# A nanobody on the helical face of an acyl carrier protein

The surface we are looking at is a helix and the loop that follows it, on an acyl carrier protein from Streptomycetaceae. Leucine, valine and cysteine side chains form a greasy strip along the helix, with acidic and polar groups at its edges. Our binder, a nanobody, covers this surface with its three CDR loops and part of its framework.

The target sequence: MTALYEPIKTKLAQHFNIPEDTITPDTTFDELGLDSLGKVELLCVLQDELGLRIPATDALSAGDTTFGQAVATVEAAQADGSAGEAAQHGTTAPVAGA

The starting nanobody: QVQLQESGGGLVQPGGSLRLSCAASGTLSKYYPLGWYRQAPGKERELVASISSDGITDYAESVEGRFTISRDNVKNTLYLQMNSLKPEDTAMYYCRDFGSYSWGQGTQVTVSS

Predicted starting complex, target first:
């Protein structure tokens, strides 16, 4: 259940310029300085850069969501094919007319 | 296979208003967020507004109080109402459906100073 922990932690740290050592399973997104929009942007990063399915509900919407909870929810979405499917593409980003 | 088409962009004076529309060829996702992004020349694309599956809206600080995201499930359309427009709002605006991985081709908003 932790196979995605490090890849997601790395992307979170890189994309939002957060020191990686401040990110623990008990750290909340509020403590990391991620606002509500930042949490939605993280979902886009997970889809586009890691090819992950995201949860069908707003699993990250609560302000007290911890990083560990977020990772667990994303991991569960990979096992549950009914949560929605991420597109499988050979490109890094969608383009107009593609 | 949802395809998205933005419209409603244009040239507007500072302080003006525009309403962007994002029409979907299929059903906009009911279980995932929808969002509006913008990209100015030479800058990274940024998420400016999102609406959750439960209808909760969020905005970037730079647009909060001026922009309003909404959806109309009957018309299957996502909207962005843009008020009090500023030159720094000039960008190509894109809608995104997180459930289908879909982007539109964009609509240009230009706010002349």
């Amino acid at each position: 259940m932790t196979a995605l922990y490090e890849p997601i932690k790395t992307k979170l740290a890189q994309h939002f310029n957060i020191p990686e050592d401040t990110i623990t399973p008990d750290t909340t997104f509020d403590e990391l300085g991620l606002d509500s929009l930042g949490k939605v942007e993280l979902l886009c990063v997970l889809q586009d850069e890691l090819g992950l399915r995201i949860p069908a509900t707003d699993a990250l919407s609560a302000g007290d969501t911890t990083f560990g909870q977020a990772v667990a929810t994303v991991e569960a979405a990979q096992a549950d094919g009914s949560a929605g499917e991420a597109a499988q593409h050979g490109t890094t980003a969608p383009v107009a007319g593609a | 296979q949802v395809q998205l088409q933005e419209s409603g962009g244009g040239l507007v004076q500072p302080g003006g208003s525009l309403r962007l529309s994002c029409a979907a060829s299929g059903t906009l996702s009911k279980y995932y967020p929808l969002g509006w992004y913008r990209q100015a020349p030479g800058k990274e694309r940024e998420l400016v507004a999102s609406i959750s599956s439960d209808g909760i809206t969020d905005y970037a600080e730079s647009v909060e109080g001026r922009f309003t995201i909404s959806r109309d499930n009957v018309k299957n359309t996502l909207y962005l109402q843009m008020n009090s427009l500023k030159p720094e709002d000039t960008a190509m605006y894109y809608c995104r459906d997180f459930g289908s991985y879909s982007w539109g081709q964009g609509t240009q908003v230009t706010v002349s100073s």

All structures and binding effects here are computed, and none has been measured. Numbering runs sequentially along each chain and follows no antibody scheme.

At the start, the binder's framework residues Y37, L47 and W103 lie along the helix, where Y37 hydrogen-bonds to target E41. CDR2 covers the end near target S36, CDR3 reaches toward target Q47 and D48, and CDR1 meets the loop beyond. Each step makes one or more mutations in the best design so far.

## CDR1 and CDR3, from loop to helix

We begin in CDR1 with Y31W, and predicted binding is essentially unchanged. The tyrosine only grazes target A56 and T57, and the larger tryptophan does no more. We keep Y31.

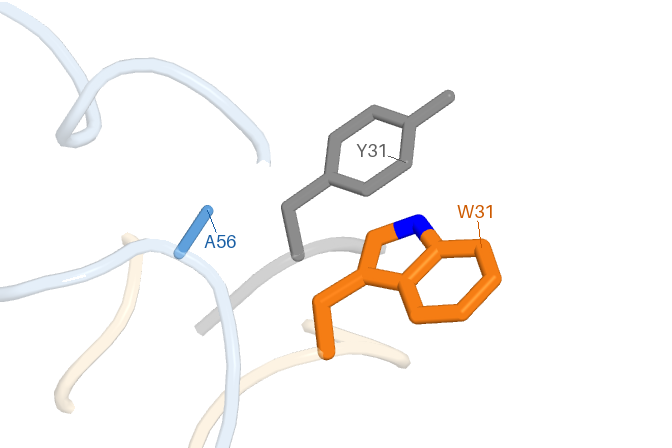
Y31W beside target A56, with the old side chain in gray, the new one in orange and target residues in blue. The close-ups each come from a single predicted structure, whose polar contacts are dashed; the text counts only contacts that most of the models share.

Next comes Y101A in CDR3, which is predicted to improve binding. The tyrosine rests against target Q47, whereas alanine hardly reaches it. Less contact does better here, perhaps because a bulky ring costs more to accommodate than it returns. We carry A101 forward.

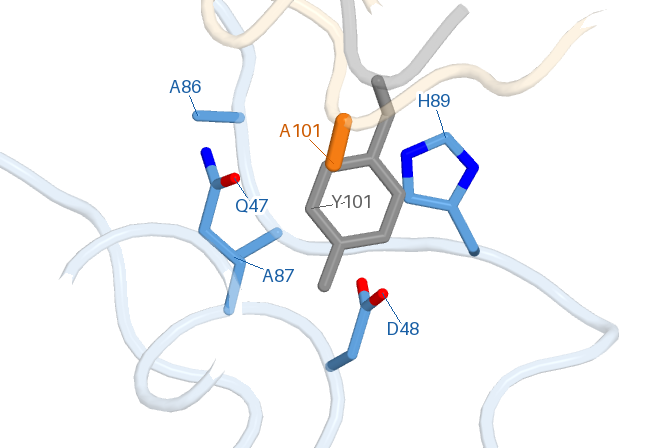
Y101A with target Q47, D48, A86, A87 and H89.

Back in CDR1, Y32F leaves the modelled interaction about as strong as before. Either ring lies against target I54, P55 and A56, which suggests that the hydroxyl adds little. Y32 stays.

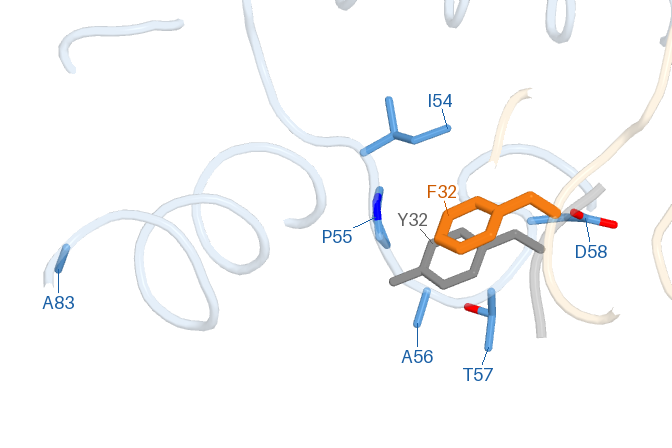
Y32F with the target loop from I54 to D58, and target A83.

With R96S in CDR3, the modelled interface deteriorates sharply. The arginine leans on target C44, hydrogen-bonds to Q47 and forms a salt bridge with D48. Serine has neither that reach nor that charge, and the calculation can no longer place the nanobody reliably. We keep the arginine.

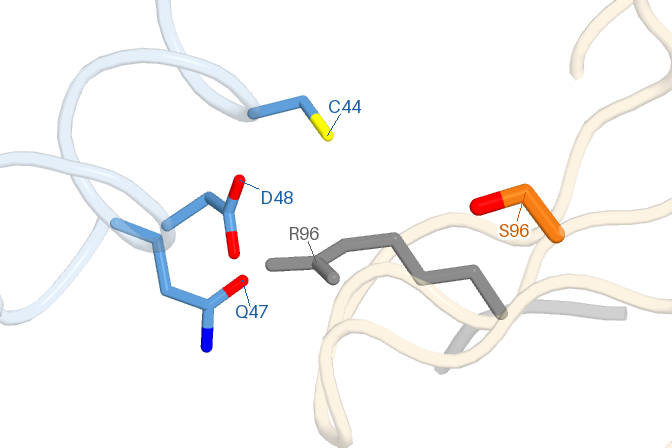
R96S with target C44, Q47 and D48.

Further along CDR3, S102N makes no real difference to predicted binding. Neither serine nor asparagine holds a lasting contact with the target, and we leave the mutation behind.

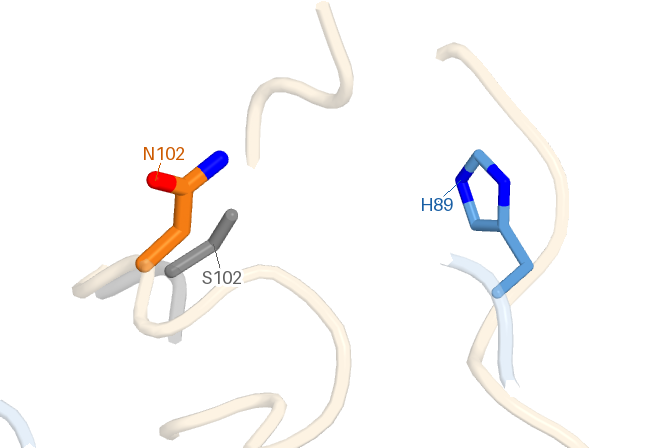
S102N with target H89.

Now we pair CDR1 with CDR3 in Y32I+F98Y, which is strongly disfavored by the calculation. Binder F98 normally nestles among target V40, L43, C44 and I54, with a backbone hydrogen bond to Q47. The variant has no dependable placement to inspect. A hydroxyl may be unwelcome in that greasy patch, or isoleucine may be a poor substitute for the flat ring at binder position 32. We cannot separate the two, and keep neither.

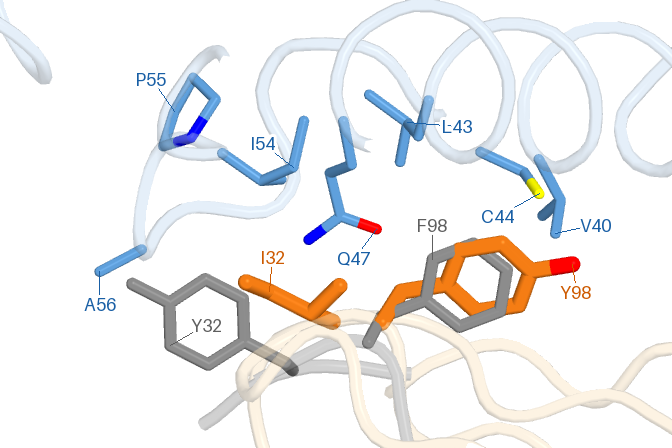
Y32I+F98Y with target V40, L43, C44, Q47 and I54 to A56.

A101H puts a ring back into CDR3, and predicted binding is reduced. Histidine presses against target Q47 and hydrogen-bonds to it, where alanine only brushes it, so the contacts alone do not explain the loss. As with tyrosine, bulk may be the cost. Alanine stays.

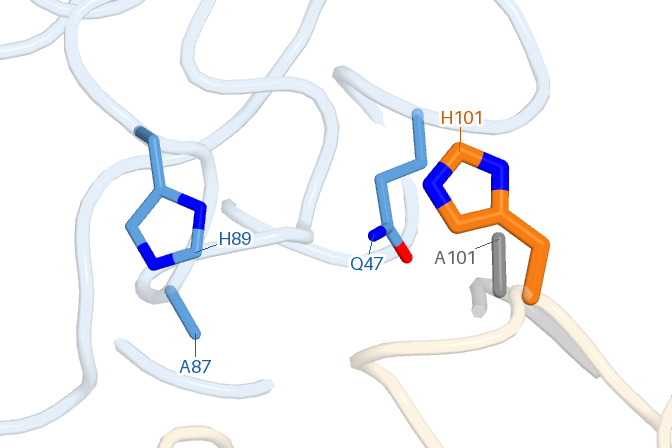
A101H with target Q47, A87 and H89.

## CDR2 and CDR3 along the helix

The modelled interaction gets weaker with S50D+F98L. In CDR2, aspartate keeps the serine's contact with target V40, though it sets a charge beside a hydrophobic group. In CDR3, leucine retains target C44, I54 and the backbone bond to Q47, but gives up V40 and L43.

Elsewhere, binder Y37 loses its hydrogen bond to target E41. New ones form from binder Y32 to the backbone of target I54 and from binder D58 to target S36, but evidently do not compensate. Either mutation could be responsible, and both are dropped.

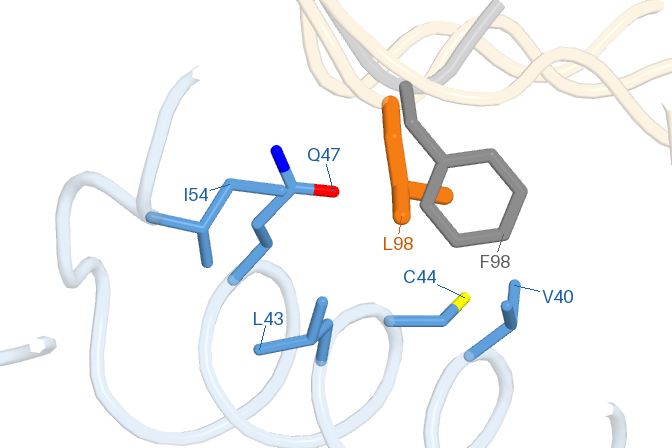
F98L with target V40, L43, C44, Q47 and I54.

S53N+R96T is predicted to impair binding severely. Binder S53, in CDR2, only skims the target's D58, while R96 holds target C44, Q47 and D48. No convincing bound arrangement emerges. Given what serine does at position 96, the lost arginine is the likelier cause, and we discard the pair.

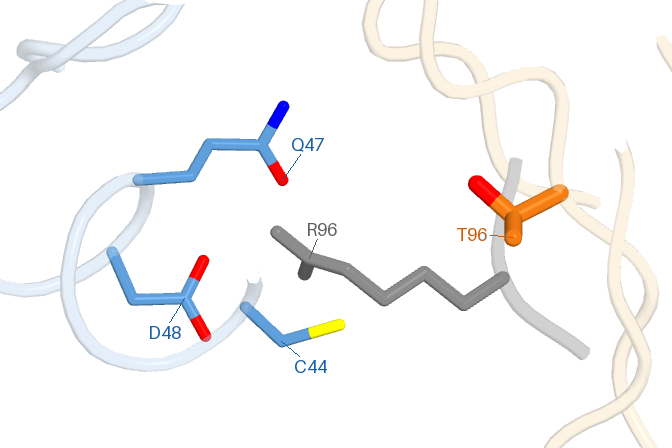
R96T with target C44, Q47 and D48.

The calculation also disfavors Y59M+R96H. At position 59 in CDR2, old and new side chains alike make only glancing contact with target L37. Histidine at 96 preserves the hydrogen bond to target Q47, but the C44 contact and the D48 salt bridge disappear, as does a hydrogen bond from binder W103 to that same aspartate. Bonding to the glutamine seems to cover only part of the arginine's job, and the pair is not kept.

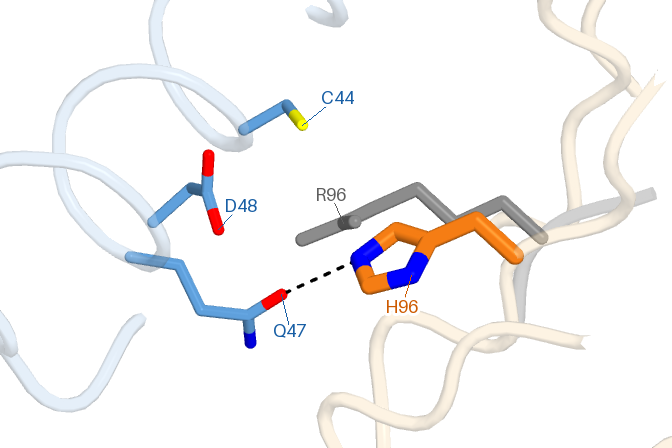
R96H with target C44, Q47 and D48.

Within CDR3, R96Q+G99D greatly reduces predicted binding. G99 has no stable target contact in the best design so far, and the variant cannot be positioned with confidence. The pair removes the positive partner of target D48 and adds a negative charge near an acidic surface. Both could hurt, and neither goes forward.

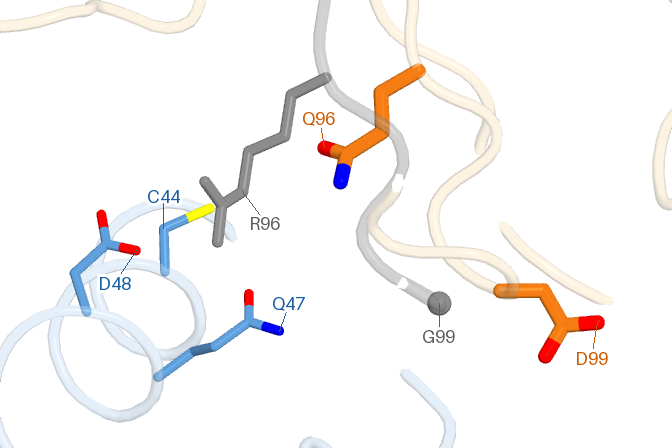
R96Q+G99D with target C44, Q47 and D48.

Under R96N+S102T, the modelled interaction gets much weaker, again with no trustworthy arrangement of the complex. Binder S102 has no persistent contact to lose and tolerates asparagine. Suspicion therefore falls on position 96, where a short, neutral amide cannot make the salt bridge to target D48. We set this pair aside.

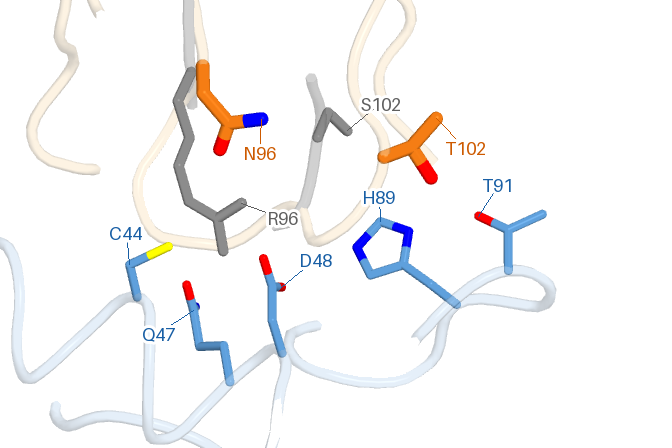
R96N+S102T laid onto the earlier design's pose, with target C44, Q47, D48, H89 and T91.

G99I, alone in CDR3, is heavily disfavored by the calculation. Neither residue engages the target steadily, yet the surroundings shift. Binder Y32 gains a hydrogen bond to the backbone of target I54, binder P33 meets target T57, and binder W103 loses its bond to target D48. Glycine may allow a loop shape that a branched side chain resists, and we retain it.

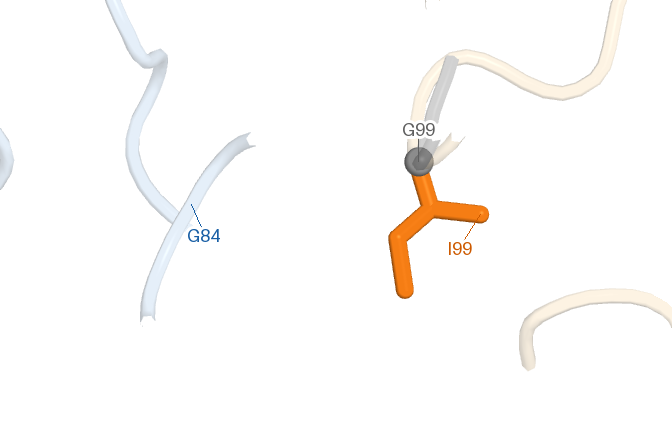
G99I with target G84.

## Around the rim of the interface

We return to CDR1 with Y31N+Y32F, and the modelled interface improves. Asparagine at 31 touches target A56 and T57 as lightly as tyrosine does. F32 keeps target I54, P55 and A56, and now also meets A83 and G84 in the target's C-terminal tail.

CDR3 engages that tail too. Binder G99 makes a backbone-to-backbone hydrogen bond with target E85, binder A101 settles against target A87, and binder W103 meets target T92. Since Y32F alone is neutral, the gain may come from N31 or from the combination. Both mutations join A101 in the best design so far.

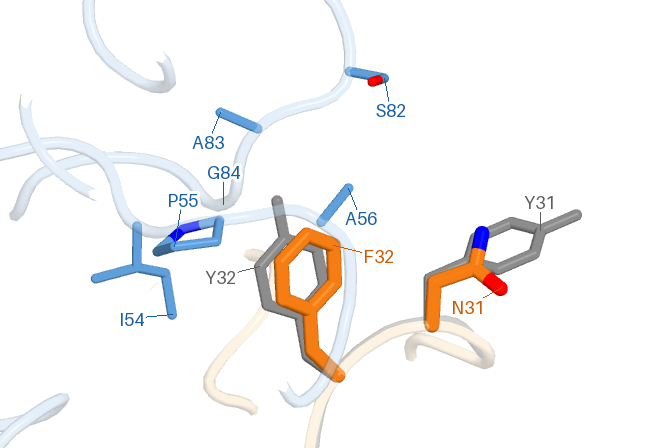
Y31N+Y32F with target I54 to A56 and S82 to G84.

In CDR3, A101E is predicted to impair binding badly. Alanine sits against target Q47 and A87, and glutamate keeps only Q47. Binder G99 loses its bond to target E85, binder F32 leaves target A83, and binder Y37 loses its packing against target E41, although binder F98 gains target I54. Plausibly the new charge repels nearby target acids and dislodges the tail. We stay with alanine.

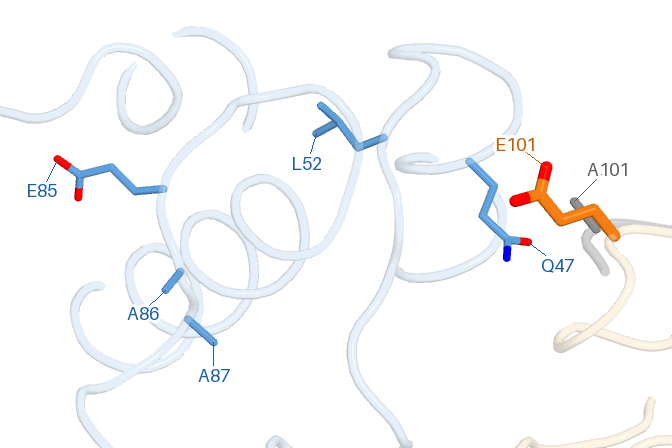
A101E with target Q47, L52 and E85 to A87.

Over in CDR2, S52V leaves predicted binding about where it is. Neither side chain has a consistent target partner. Binder P33 picks up target V40 while binder W103 lets go of target T92, possibly an even trade. S52 remains.

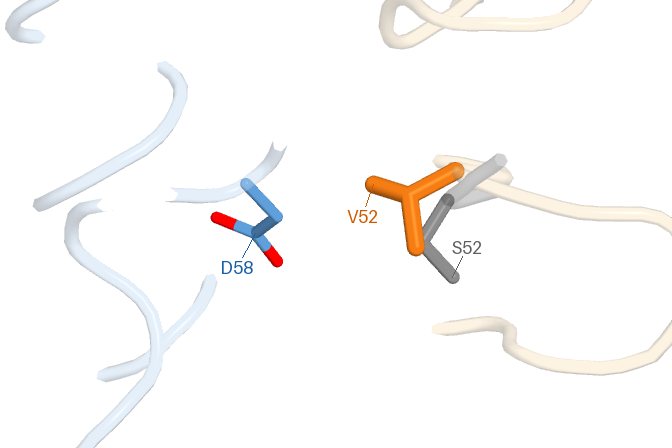
S52V with the target's D58.

The calculation is indifferent to D58E in the binder's CDR2. Both acids lie against target S36, so the extra methylene brings no new partner, and we keep aspartate.

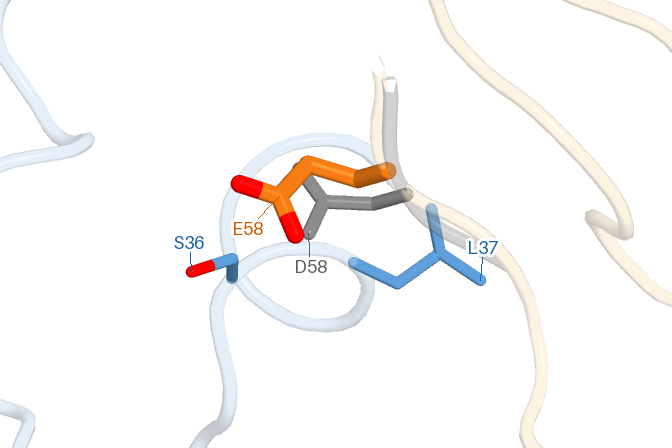
Binder mutation D58E with target S36 and L37.

## The hydrophobic strip and its surroundings

With F98H+A101V in CDR3, the modelled interface deteriorates greatly. Histidine keeps target V40, C44 and the backbone bond to Q47, but loses L43. Valine adds target E85 to the alanine's contacts. Binder P33 gains target V40, while binder S50 loses it and binder Y37 comes away from target E41, hydrogen bond included. A smaller, more polar ring probably suits the strip poorly, though added bulk at 101 may contribute. Neither is retained.

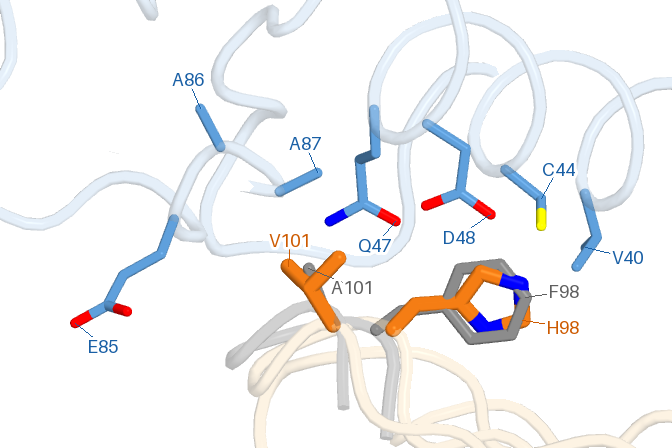
F98H+A101V with target V40, C44, Q47, D48 and E85 to A87.

For S52D in CDR2, predicted binding is effectively unchanged. Aspartate, like serine and valine, finds no regular contact with the target, which may be why its charge is tolerated here. We keep serine.

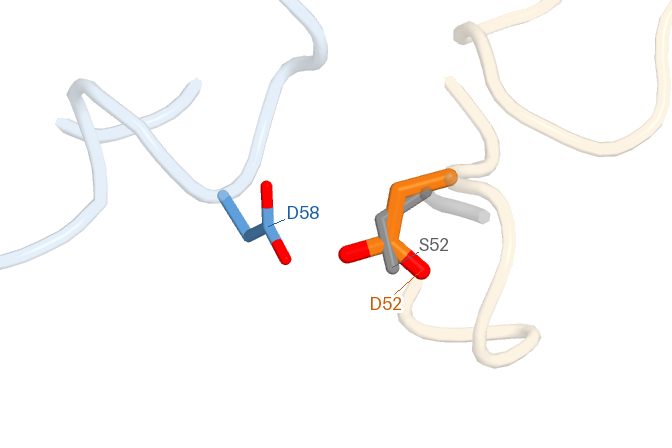
S52D with the target's D58.

## The whole interface

The best design overall carries Y31N+Y32F+Y101A. Its predicted binding is much improved over the start, although the modelled interface is only moderately certain.

Its sequence: QVQLQESGGGLVQPGGSLRLSCAASGTLSKNFPLGWYRQAPGKERELVASISSDGITDYAESVEGRFTISRDNVKNTLYLQMNSLKPEDTAMYYCRDFGSASWGQGTQVTVSS

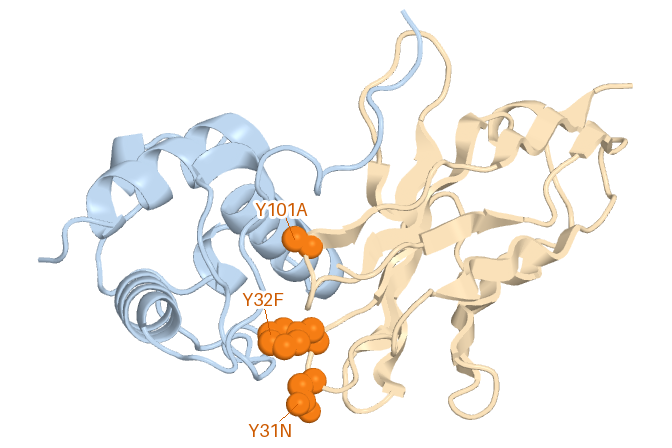
The final complex, with the target in pale blue, the binder in pale orange and the side chains changed by Y31N+Y32F+Y101A as orange spheres.

So what does this target want from a binder? On the helix, the predictions favor a long, positive side chain at binder position 96, where arginine spans target C44, Q47 and D48. They also favor a nonpolar aromatic ring at 98, over target V40, L43 and C44, although every replacement there comes with a second mutation. Binder Y37, L47 and W103 supply supporting contacts, but alternatives to them are untested.

Toward the target's loop and tail, the predictions favor phenylalanine at binder position 32 together with asparagine at 31, glycine at 99, and a small, uncharged alanine at 101. Binder positions 52, 58 and 102 accept the single mutations tried without predicted gain. What the calculations suggest avoiding is any loss of the arginine at 96, a smaller or more polar residue at 98, a bulky side chain at 99, and a ring or negative charge at 101.